A binder for this site on the DUF2229 domain-containing protein from Bacillota had to cover a broad aromatic surface while accommodating the lysines around it. Helices rich in phenylalanine and tryptophan formed one part of the site, and a loop with nonpolar side chains and polar backbone groups formed another. All structures and outcomes described here were computed, and none was measured.

The target sequence was: MKVTFPYMGTSNIVFRSVMEELGHEVVVKKPSKRTLSLGTEYAPEFACIPFKILLGTYLEALEEGADLIVTSGGRGPCRAGHYAQLQEKILRDLGYDFEMVVFEALTDSFKDFFGNIRRVAGSDLSWWQIFKLIKKEWYRLMVLDDIERLTHKVRPRELEKGMTTKAFNKAQKIVAVAETEEEITRAKEKSLDLVNDVPQDINYEPLKIGIIGEIYVVLEPFANLELERTLGEMGVEVDRSIYLTGWTKDHTFFLPKKDEVEEAAKPYLDQLVGGHGLDSVGNTILYAQDGFDGVIQLAPFTCIPEIVAKSILPEVSKDWNIPFLTIFLDEKTGKAGVTTRLEAFVDLIAKKRDKARDRIS

The starting minibinder, 87 residues long, was: NKMGKRAERLKDMAIDLFFLIGMKKMDEGIDDDEEEESEDLRELQSQLVRLQKLIYKYRDDDEEEDEEDEEEIEEIKEIAIEKAKEL

A model of the two together, with the target as the first chain:
């Protein structure tokens, strides 16, 4: 079939590989201004920017003859759980004919979850073959995450602006074409070498900023206006609190859990209405404990968990002596305005670090 | 999440085993609440329990080394692969 799916950072490489190995033709493009414009035209005006970008992605794919949409259901107190249903209705009302497979949580039925895997995979593959495919592609995703973490350390130190991004783009292509687990391992080694070989000032000590917020906006550079690249090219080392691999492990309900994020947020639980915003509050505290100079919260305007977190972060910032900046994003948010706010925030935390160093001396 | 390095690797194994159990149930046509499970499925579920105990043991401590546990981990892996290959 001709399949599309959410485009979300480097994970697009993995989902493309999965669908192609299952015998599908992939019809998905990197989000663009046209993607957002299309989604905004047909979405409810109050819909968040992830809803609009995903809808635009599906519209572009359907225009190119896609007949299968594979996506996940939403969870939590925001209306993300209804995104796929409303998007499907909008697309069908526009006259498109397609199959939609929505992966919900495993909590109620393994049969529905694995049944959906079979729907996408077809009847020709054994469960063992499907398992081996999923395991190999999980490894590819972990490799992409490791390379991206390295870019966060190298980019602020690069002697020539943009060279880390060039290396990362080459690395992504190298990892994308690997077919076996052994080839993925060699691709990882080549990719880490490419990024490490970027000429850099090893003696530079960058400011360190943690990134928290809503998973789609944090992971997708189009949605966050290339924030991590912008900060890195300003000489700031970023740390992303959310990776798809870590998120999936954290939501595995059958395993023993030691949740330091939840423990850190514990003093604020009575202000976290219905548990909303716990991850962002807890990660802010963990960043403070790890000596980070600041935190940036990224969220769409309508994200209830992040709105709750935002209401608490001023108190957390005082209690833990860590500055924060909140950036709420919508279809009208411009890169120049965000860049100006980032520059001001970086200046603020640089001055704070200078004062702290003077007290030691 | 500050789980130990050993616990994180064991967590990865448990996720793999959980998927294999679910796929085995689908292959056998078993619903969520049915009690009639094959011997192979019972064996896989037993290995998951062993992994859960090991994850709990190593939840706080990266500094513990126990060669008997490493042998147990390899045994669990071999049994899981053996029982799952027919899928």
């Amino acid at each position: 079939m001709k399949v599309t799916f959410p485009y979300m950072g480097t994970s697009n490489i993995v989902f493309r590989s999965v669908m192609e190995e299952l015998g599908h033709e992939v019809v998905v493009k990197k989000p663009s201004k046209r993607t957002l414009s299309l989604g905004t035209e047909y979405a409810p005006e109050f819909a968040c920017i992830p809803f609009k970008i995903l809808l635009g992605t599906y519209l572009e794919a359907l225009e190119e003859g896609a007949d299968l949409i594979v996506t996940s259901g939403g969870r939590g107190p925001c209306r993300a759980g209804h995104y796929a249903q409303l998007q499907e209705k909008i697309l069908r009302d526009l006259g498109y004919d397609f199959e939609m497979v929505v992966f919900e949580a495993l909590t109620d039925s393994f049969k529905d979850f694995f049944g959906n895997i079979r729907r996408v995979a077809g009847s020709d593959l054994s469960w063992w073959q499907i398992f081996k495919l999923i395991k190999k592609e999980w490894y590819r995703l972990m490799v992409l995450d490791d390379i991206e973490r390295l870019t966060h350390k190298v980019r602020p130190r690069e002697l020539e602006k943009g060279m880390t991004t060039k290396a990362f783009n080459k690395a992504q292509k190298i990892v994308a074409v690997a077919e076996t687990e052994e080839e993925i391992t060699r691709a990882k080694e080549k990719s880490l070498d490419l990024v490490n070989d970027v000429p850099q000032d090893i003696n530079y000590e960058p400011l360190k900023i943690g990134i928290i917020g809503e998973i789609y906006v944090v992971l997708e550079p189009f949605a966050n206006l290339e924030l991590e690249r912008t900060l890195g090219e300003m000489g700031v080392e970023v740390d992303r609190s959310i990776y798809l691999t870590g998120w999936t492990k954290d939501h595995t309900f059958f395993l023993p859990k030691k949740d330091e994020v939840e423990e850190a947020a514990k003093p604020y639980l009575d202000q976290l209405v219905g548990g909303h915003g716990l991850d962002s509050v807890g990660n802010t505290i963990l960043y403070a404990q790890d000596g980070f100079d600041g935190v940036i919260q990224l969220a769409p305007f309508t994200c209830i968990p992040e709105i709750v977190a935002k209401s608490i972060l001023p108190e957390v910032s005082k209690d833990w002596n860590i500055p924060f900046l909140t950036i709420f994003l919508d279809e009208k948010t411009g890169k120049a305005g965000v860049t100006t706010r980032l520059e001001a925030f970086v200046d603020l935390i640089a001055k704070k670090r200078d004062k702290a160093r003077d007290r030691i001396s | 999440n500050k789980m130990g390095k050993r616990a994180e690797r064991l967590k990865d194994m448990a996720i793999d085993l959980f998927f294999l159990i679910g796929m085995k149930k689908m292959d056998e046509g078993i619903d969520d609440d049915e009690e009639e499970e094959s011997e192979d499925l019972r064996e896989l579920q037993s290995q998951l329990v062993r992994l859960q105990k090991l994850i709990y043991k190593y939840r706080d401590d990266d500094e513990e080394e126990d060669e008997e546990d490493e042998e147990e981990i390899e045994e669990i892996k071999e049994i899981a692969i053996e029982k799952a290959k027919e899928l």

The binder's first helix lay across both parts of the site, its second met the target loop around Phe254, and its third reached target Trp128. Each variant was made from, and compared with, the best design up to that point, called the reference.

E37L was predicted to be helpful and was carried forward. Neither glutamate nor leucine at this binder loop position made steady contact with the target, so the contacts did not explain the gain.

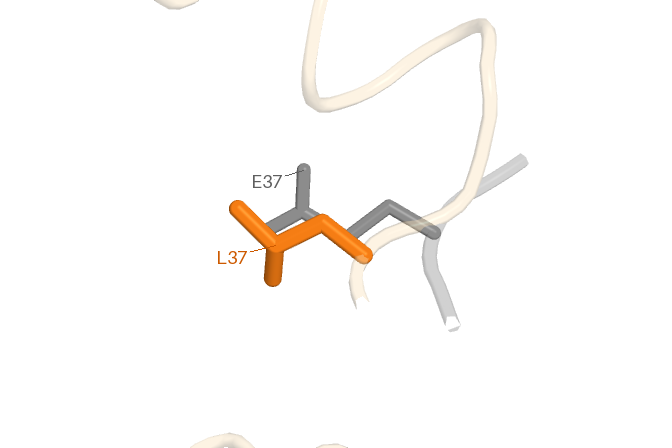
The E37L change, with the old side chain gray and the new one orange; target residues, blue in close-ups, are too distant to appear here. Only one of the repeated predictions is pictured each time, with dashes for its possible hydrogen bonds; only those that persist from model to model count as bonds in the text.

F18Q, in the first helix, was expected to enhance affinity and joined the reference. The phenylalanine had rested against target Leu106, Phe253 and Phe254. Glutamine gave up Leu106 but kept the aromatic neighbours and hydrogen-bonded to the Phe254 backbone. Pairing with this polar backbone probably outweighed the lost nonpolar contact, although packing also shifted elsewhere, with binder Phe19 reaching target Ile134.

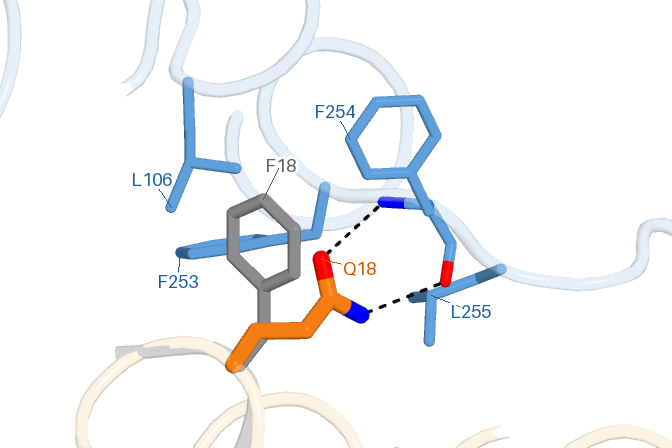
F18Q beside target Leu106, Phe253, Phe254 and Leu255.

A14M was predicted to be harmless, without benefit, and was not kept. In the first helix, alanine had only grazed target Leu255, whereas methionine lay against Leu255 and Pro256. The loss of hydrogen bonds from binder Lys2 and Gln52 may have offset this added packing.

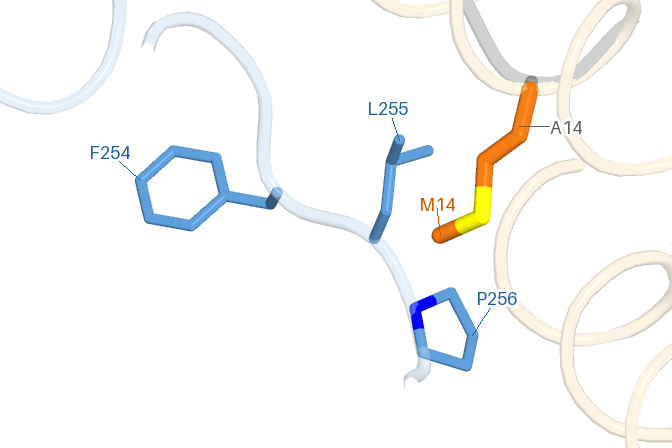
A14M with target Phe254, Leu255 and Pro256.

M23L was expected to reduce affinity sharply and was discarded. From the first helix, methionine had spanned target Phe114, Trp127 and Phe131. Leucine missed Phe131, and nearby binder Phe19 lost target Phe113 and Phe253. A flexible, unbranched chain apparently fitted among these rings better than a shorter, branched one.

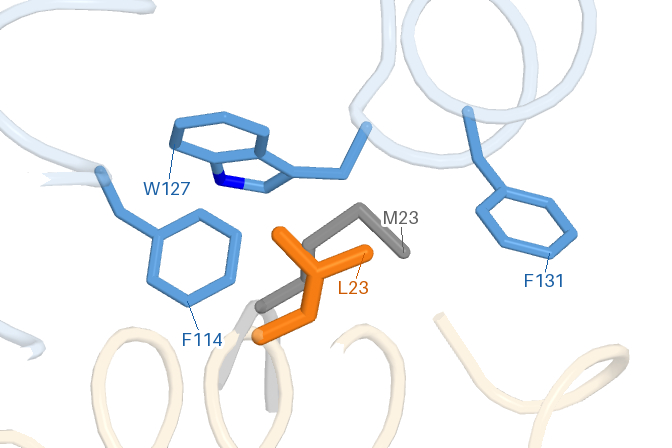
M23L among target Phe114, Trp127 and Phe131.

For L87F, the prediction was neutral, and the reference stood. The binder's terminal leucine had no stable contact in the reference, and phenylalanine merely brushed target Trp128, probably burying too little surface to matter.

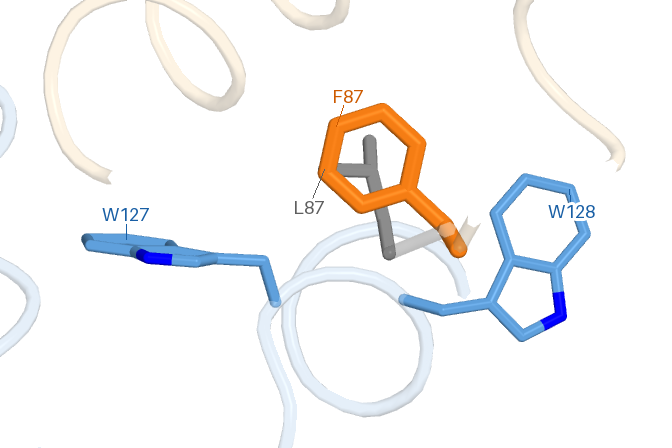
L87F near target Trp127 and Trp128.

The variant L20V/I30L/Q52Y was expected to enhance affinity and became the reference. In the first helix, Val20 settled against target Phe131, whereas leucine had skimmed Trp128. In the following loop, Leu30 touched target Phe110 more lightly than isoleucine had. In the second helix, Tyr52 preserved glutamine's hydrogen bond to the target Phe254 backbone and its contact with Pro256. Binder Lys85 and Leu87 also gained contact with target Trp128 and Trp127, respectively. Fuller coverage of the aromatic surface may have helped, but no single change could be credited.

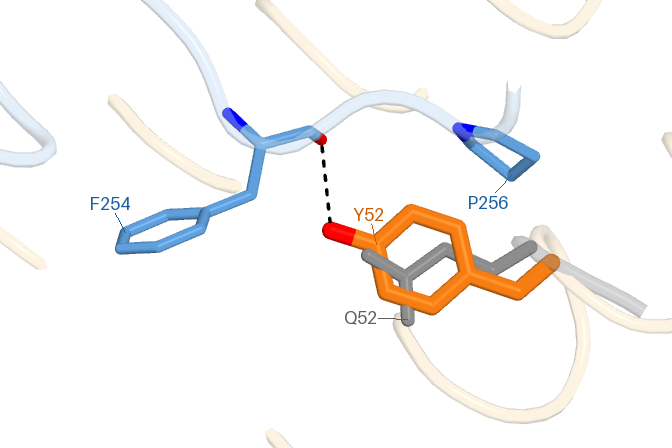
Q52Y with target Phe254 and Pro256.

D60Y was predicted to be harmless but was not adopted. The binder's loop aspartate had formed a salt bridge with target Lys258, which tyrosine scarcely reached. That ion pair seemed dispensable, as can happen where water competes for both charges.

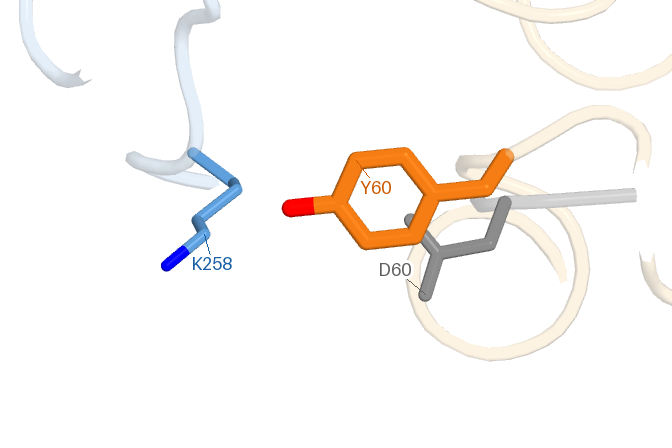
D60Y beside target Lys258.

K25R/M26E/R59Q left predicted affinity about the same and was set aside. In the first helix, Arg25 lay on target Phe110 as lysine had, while Glu26 retained methionine's contacts with Phe114 and Trp127 but lost Phe110 and Lys111. In a binder loop, Gln59 met target Lys258 more fully than arginine had. A charge beside the aromatic surface was thus tolerated, at least in this combination.

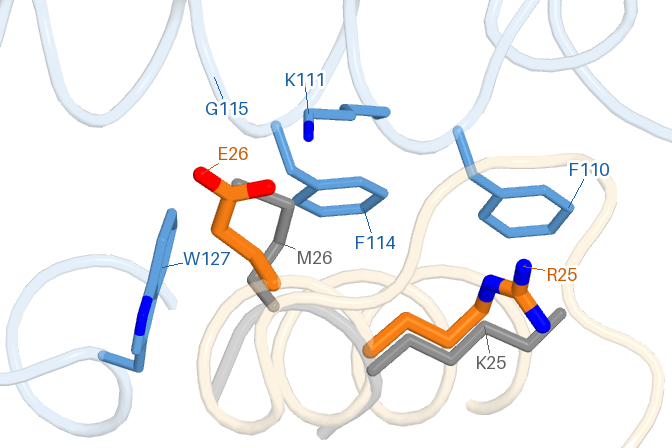
M26E and K25R with target Phe110, Lys111, Phe114 and Trp127.

Q18H was predicted to be very harmful, so glutamine stayed. Histidine leaned on target Phe253 and lost both the packing against Phe254 and the hydrogen bond to its backbone. Since phenylalanine had also lacked this bond, the position appeared to favor the reach and geometry of the glutamine amide over a ring, even a polar one.

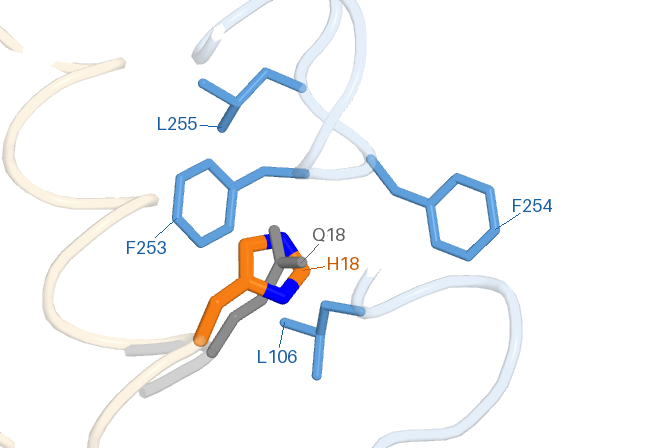
Q18H beside target Leu106, Phe253, Phe254 and Leu255.

With K11Q, no real shift in affinity was expected, and the reference remained. Glutamine kept this first-helix position against target Leu255 and added a hydrogen bond to the Pro256 backbone. The lysine's charge therefore seemed unnecessary, and a new hydrogen bond did not guarantee a gain.

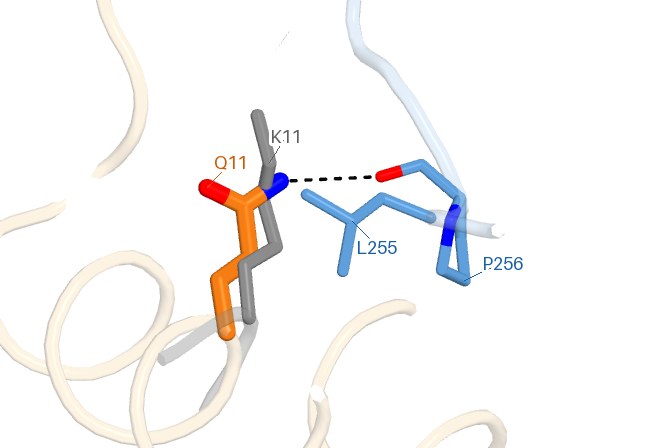
K11Q with target Leu255 and Pro256.

K11F was predicted to be harmful and was dropped. Phenylalanine retained target Leu255 and reached Lys257, but binder Ile55 lost its contact with target Pro256. Given that lysine and glutamine were both accepted, the bulky ring may have disturbed how the target loop sat against the binder.

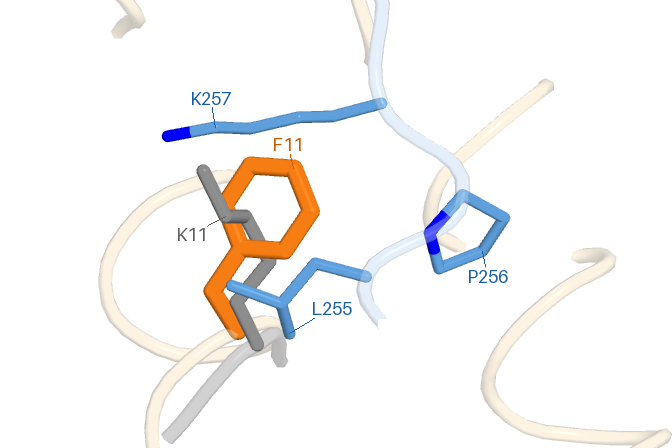
K11F with target Leu255, Pro256 and Lys257.

M3I was expected to reduce affinity greatly and was rejected. Methionine, in the binder's N-terminal loop, had lain along target Lys257 and Lys258. The variant could not be placed reliably on the target, so its contacts were unknown. A flexible chain may suit the hydrocarbon stems of those lysines better than branched isoleucine, but this remained conjecture.

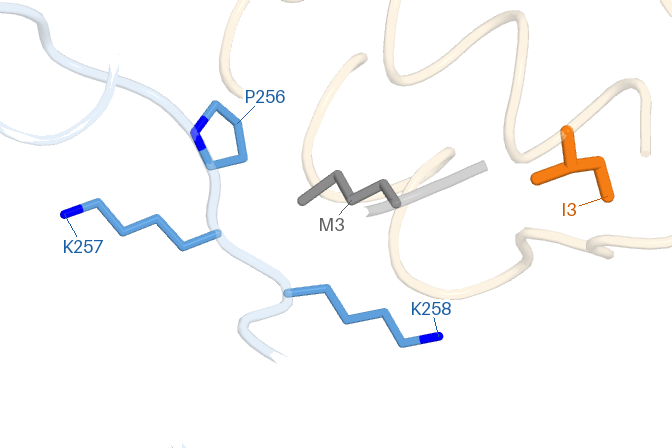
M3I laid onto the reference pose, beside target Pro256, Lys257 and Lys258.

The combination K25R/R59Q/I81L was predicted to be harmless, and the reference was retained. Arg25 preserved the contact with target Phe110, and Gln59 drew closer to target Lys258. In the third helix, Leu81 reached target Trp128, where isoleucine had made no lasting contact. The extra packing brought no evident advantage.

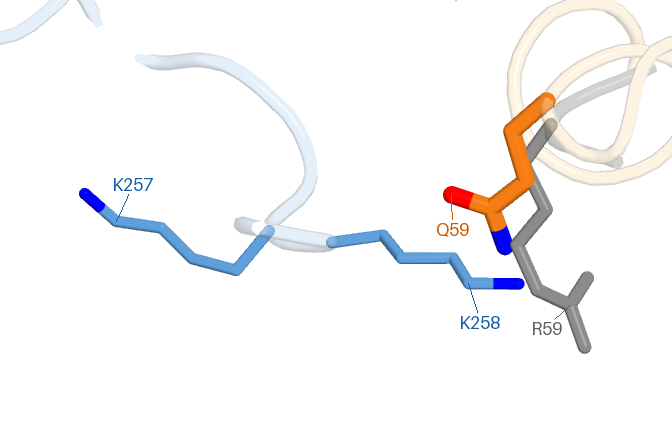
R59Q near target Lys257 and Lys258.

Q18F/Y52W/A84G was predicted to be strongly harmful and was not carried forward. Phe18 lay against target Leu106 and Phe253, and Trp52 against Leu255 and Pro256, but neither kept its predecessor's hydrogen bond to the Phe254 backbone. Gly84 largely gave up alanine's contact with target Trp128, and glycine also tends to destabilize helices. The result agreed with the earlier preference for Gln18, although any of the changes could have contributed.

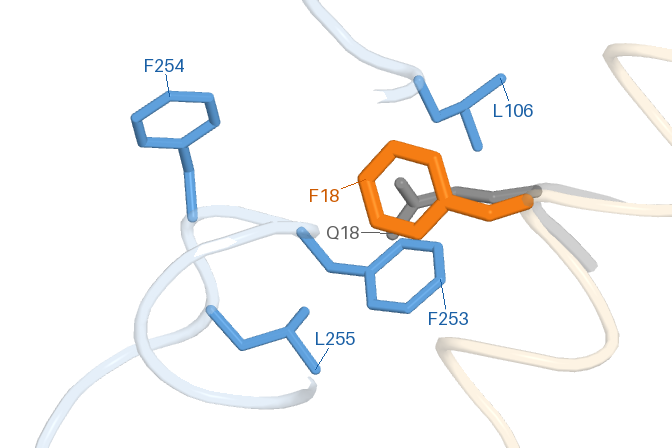
Q18F beside target Leu106, Phe253, Phe254 and Leu255.

R59Q alone was expected to leave affinity essentially unchanged and was not kept. Glutamine rested against target Lys258, which arginine had only grazed. Removing a positive charge near a lysine might have eased repulsion, but no benefit emerged, either here or in the combinations containing this change.

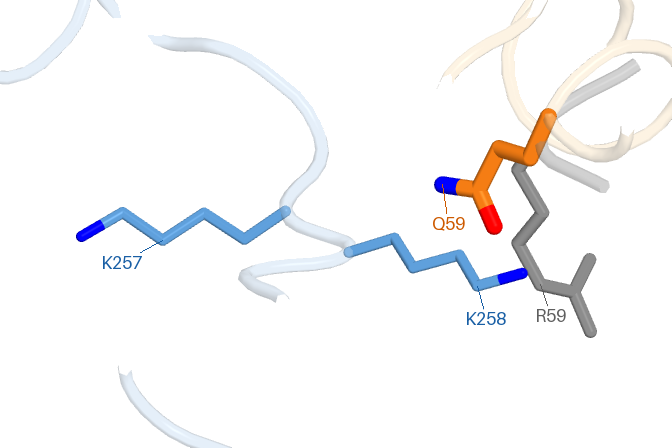
R59Q with target Lys257 and Lys258.

The best design overall carried E37L/F18Q/L20V/I30L/Q52Y. It was predicted to be far better than the start, and its interface was modelled with confidence. Its sequence was: NKMGKRAERLKDMAIDLQFVIGMKKMDEGLDDDEEELSEDLRELQSQLVRLYKLIYKYRDDDEEEDEEDEEEIEEIKEIAIEKAKEL

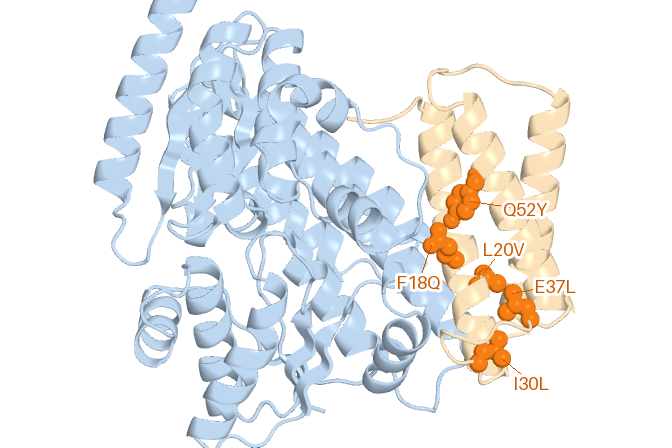
The whole final complex, with the target pale blue, the binder pale orange and side chains that differ from the start as orange spheres.

Taken together, the predictions favored a first helix that presented nonpolar side chains to the target's aromatic surface, through Ile15, Phe19, Val20 and an unbranched methionine at position 23. At the target loop, they favored hydrogen bonding to the Phe254 backbone, supplied by binder Gln18 and Tyr52, along with Met3 beside target Lys257 and Lys258 and a flexible polar residue at binder position 11. Binder Asp12, Asp16 and Asp31 paired with target Lys249, Lys135 and Lys111, respectively, though their importance was not tested, and binder Ala84, Lys85 and Leu87 covered the target tryptophans.

Binder positions 14, 25, 26, 59, 60, 81 and 87 tolerated the changes tried, some only tested in combination, without improving the design. The changes to avoid, according to the predictions, were branched replacements for Met3 or Met23, an aromatic ring at position 11, and rings at position 18 that sacrificed the hydrogen bond to the target backbone.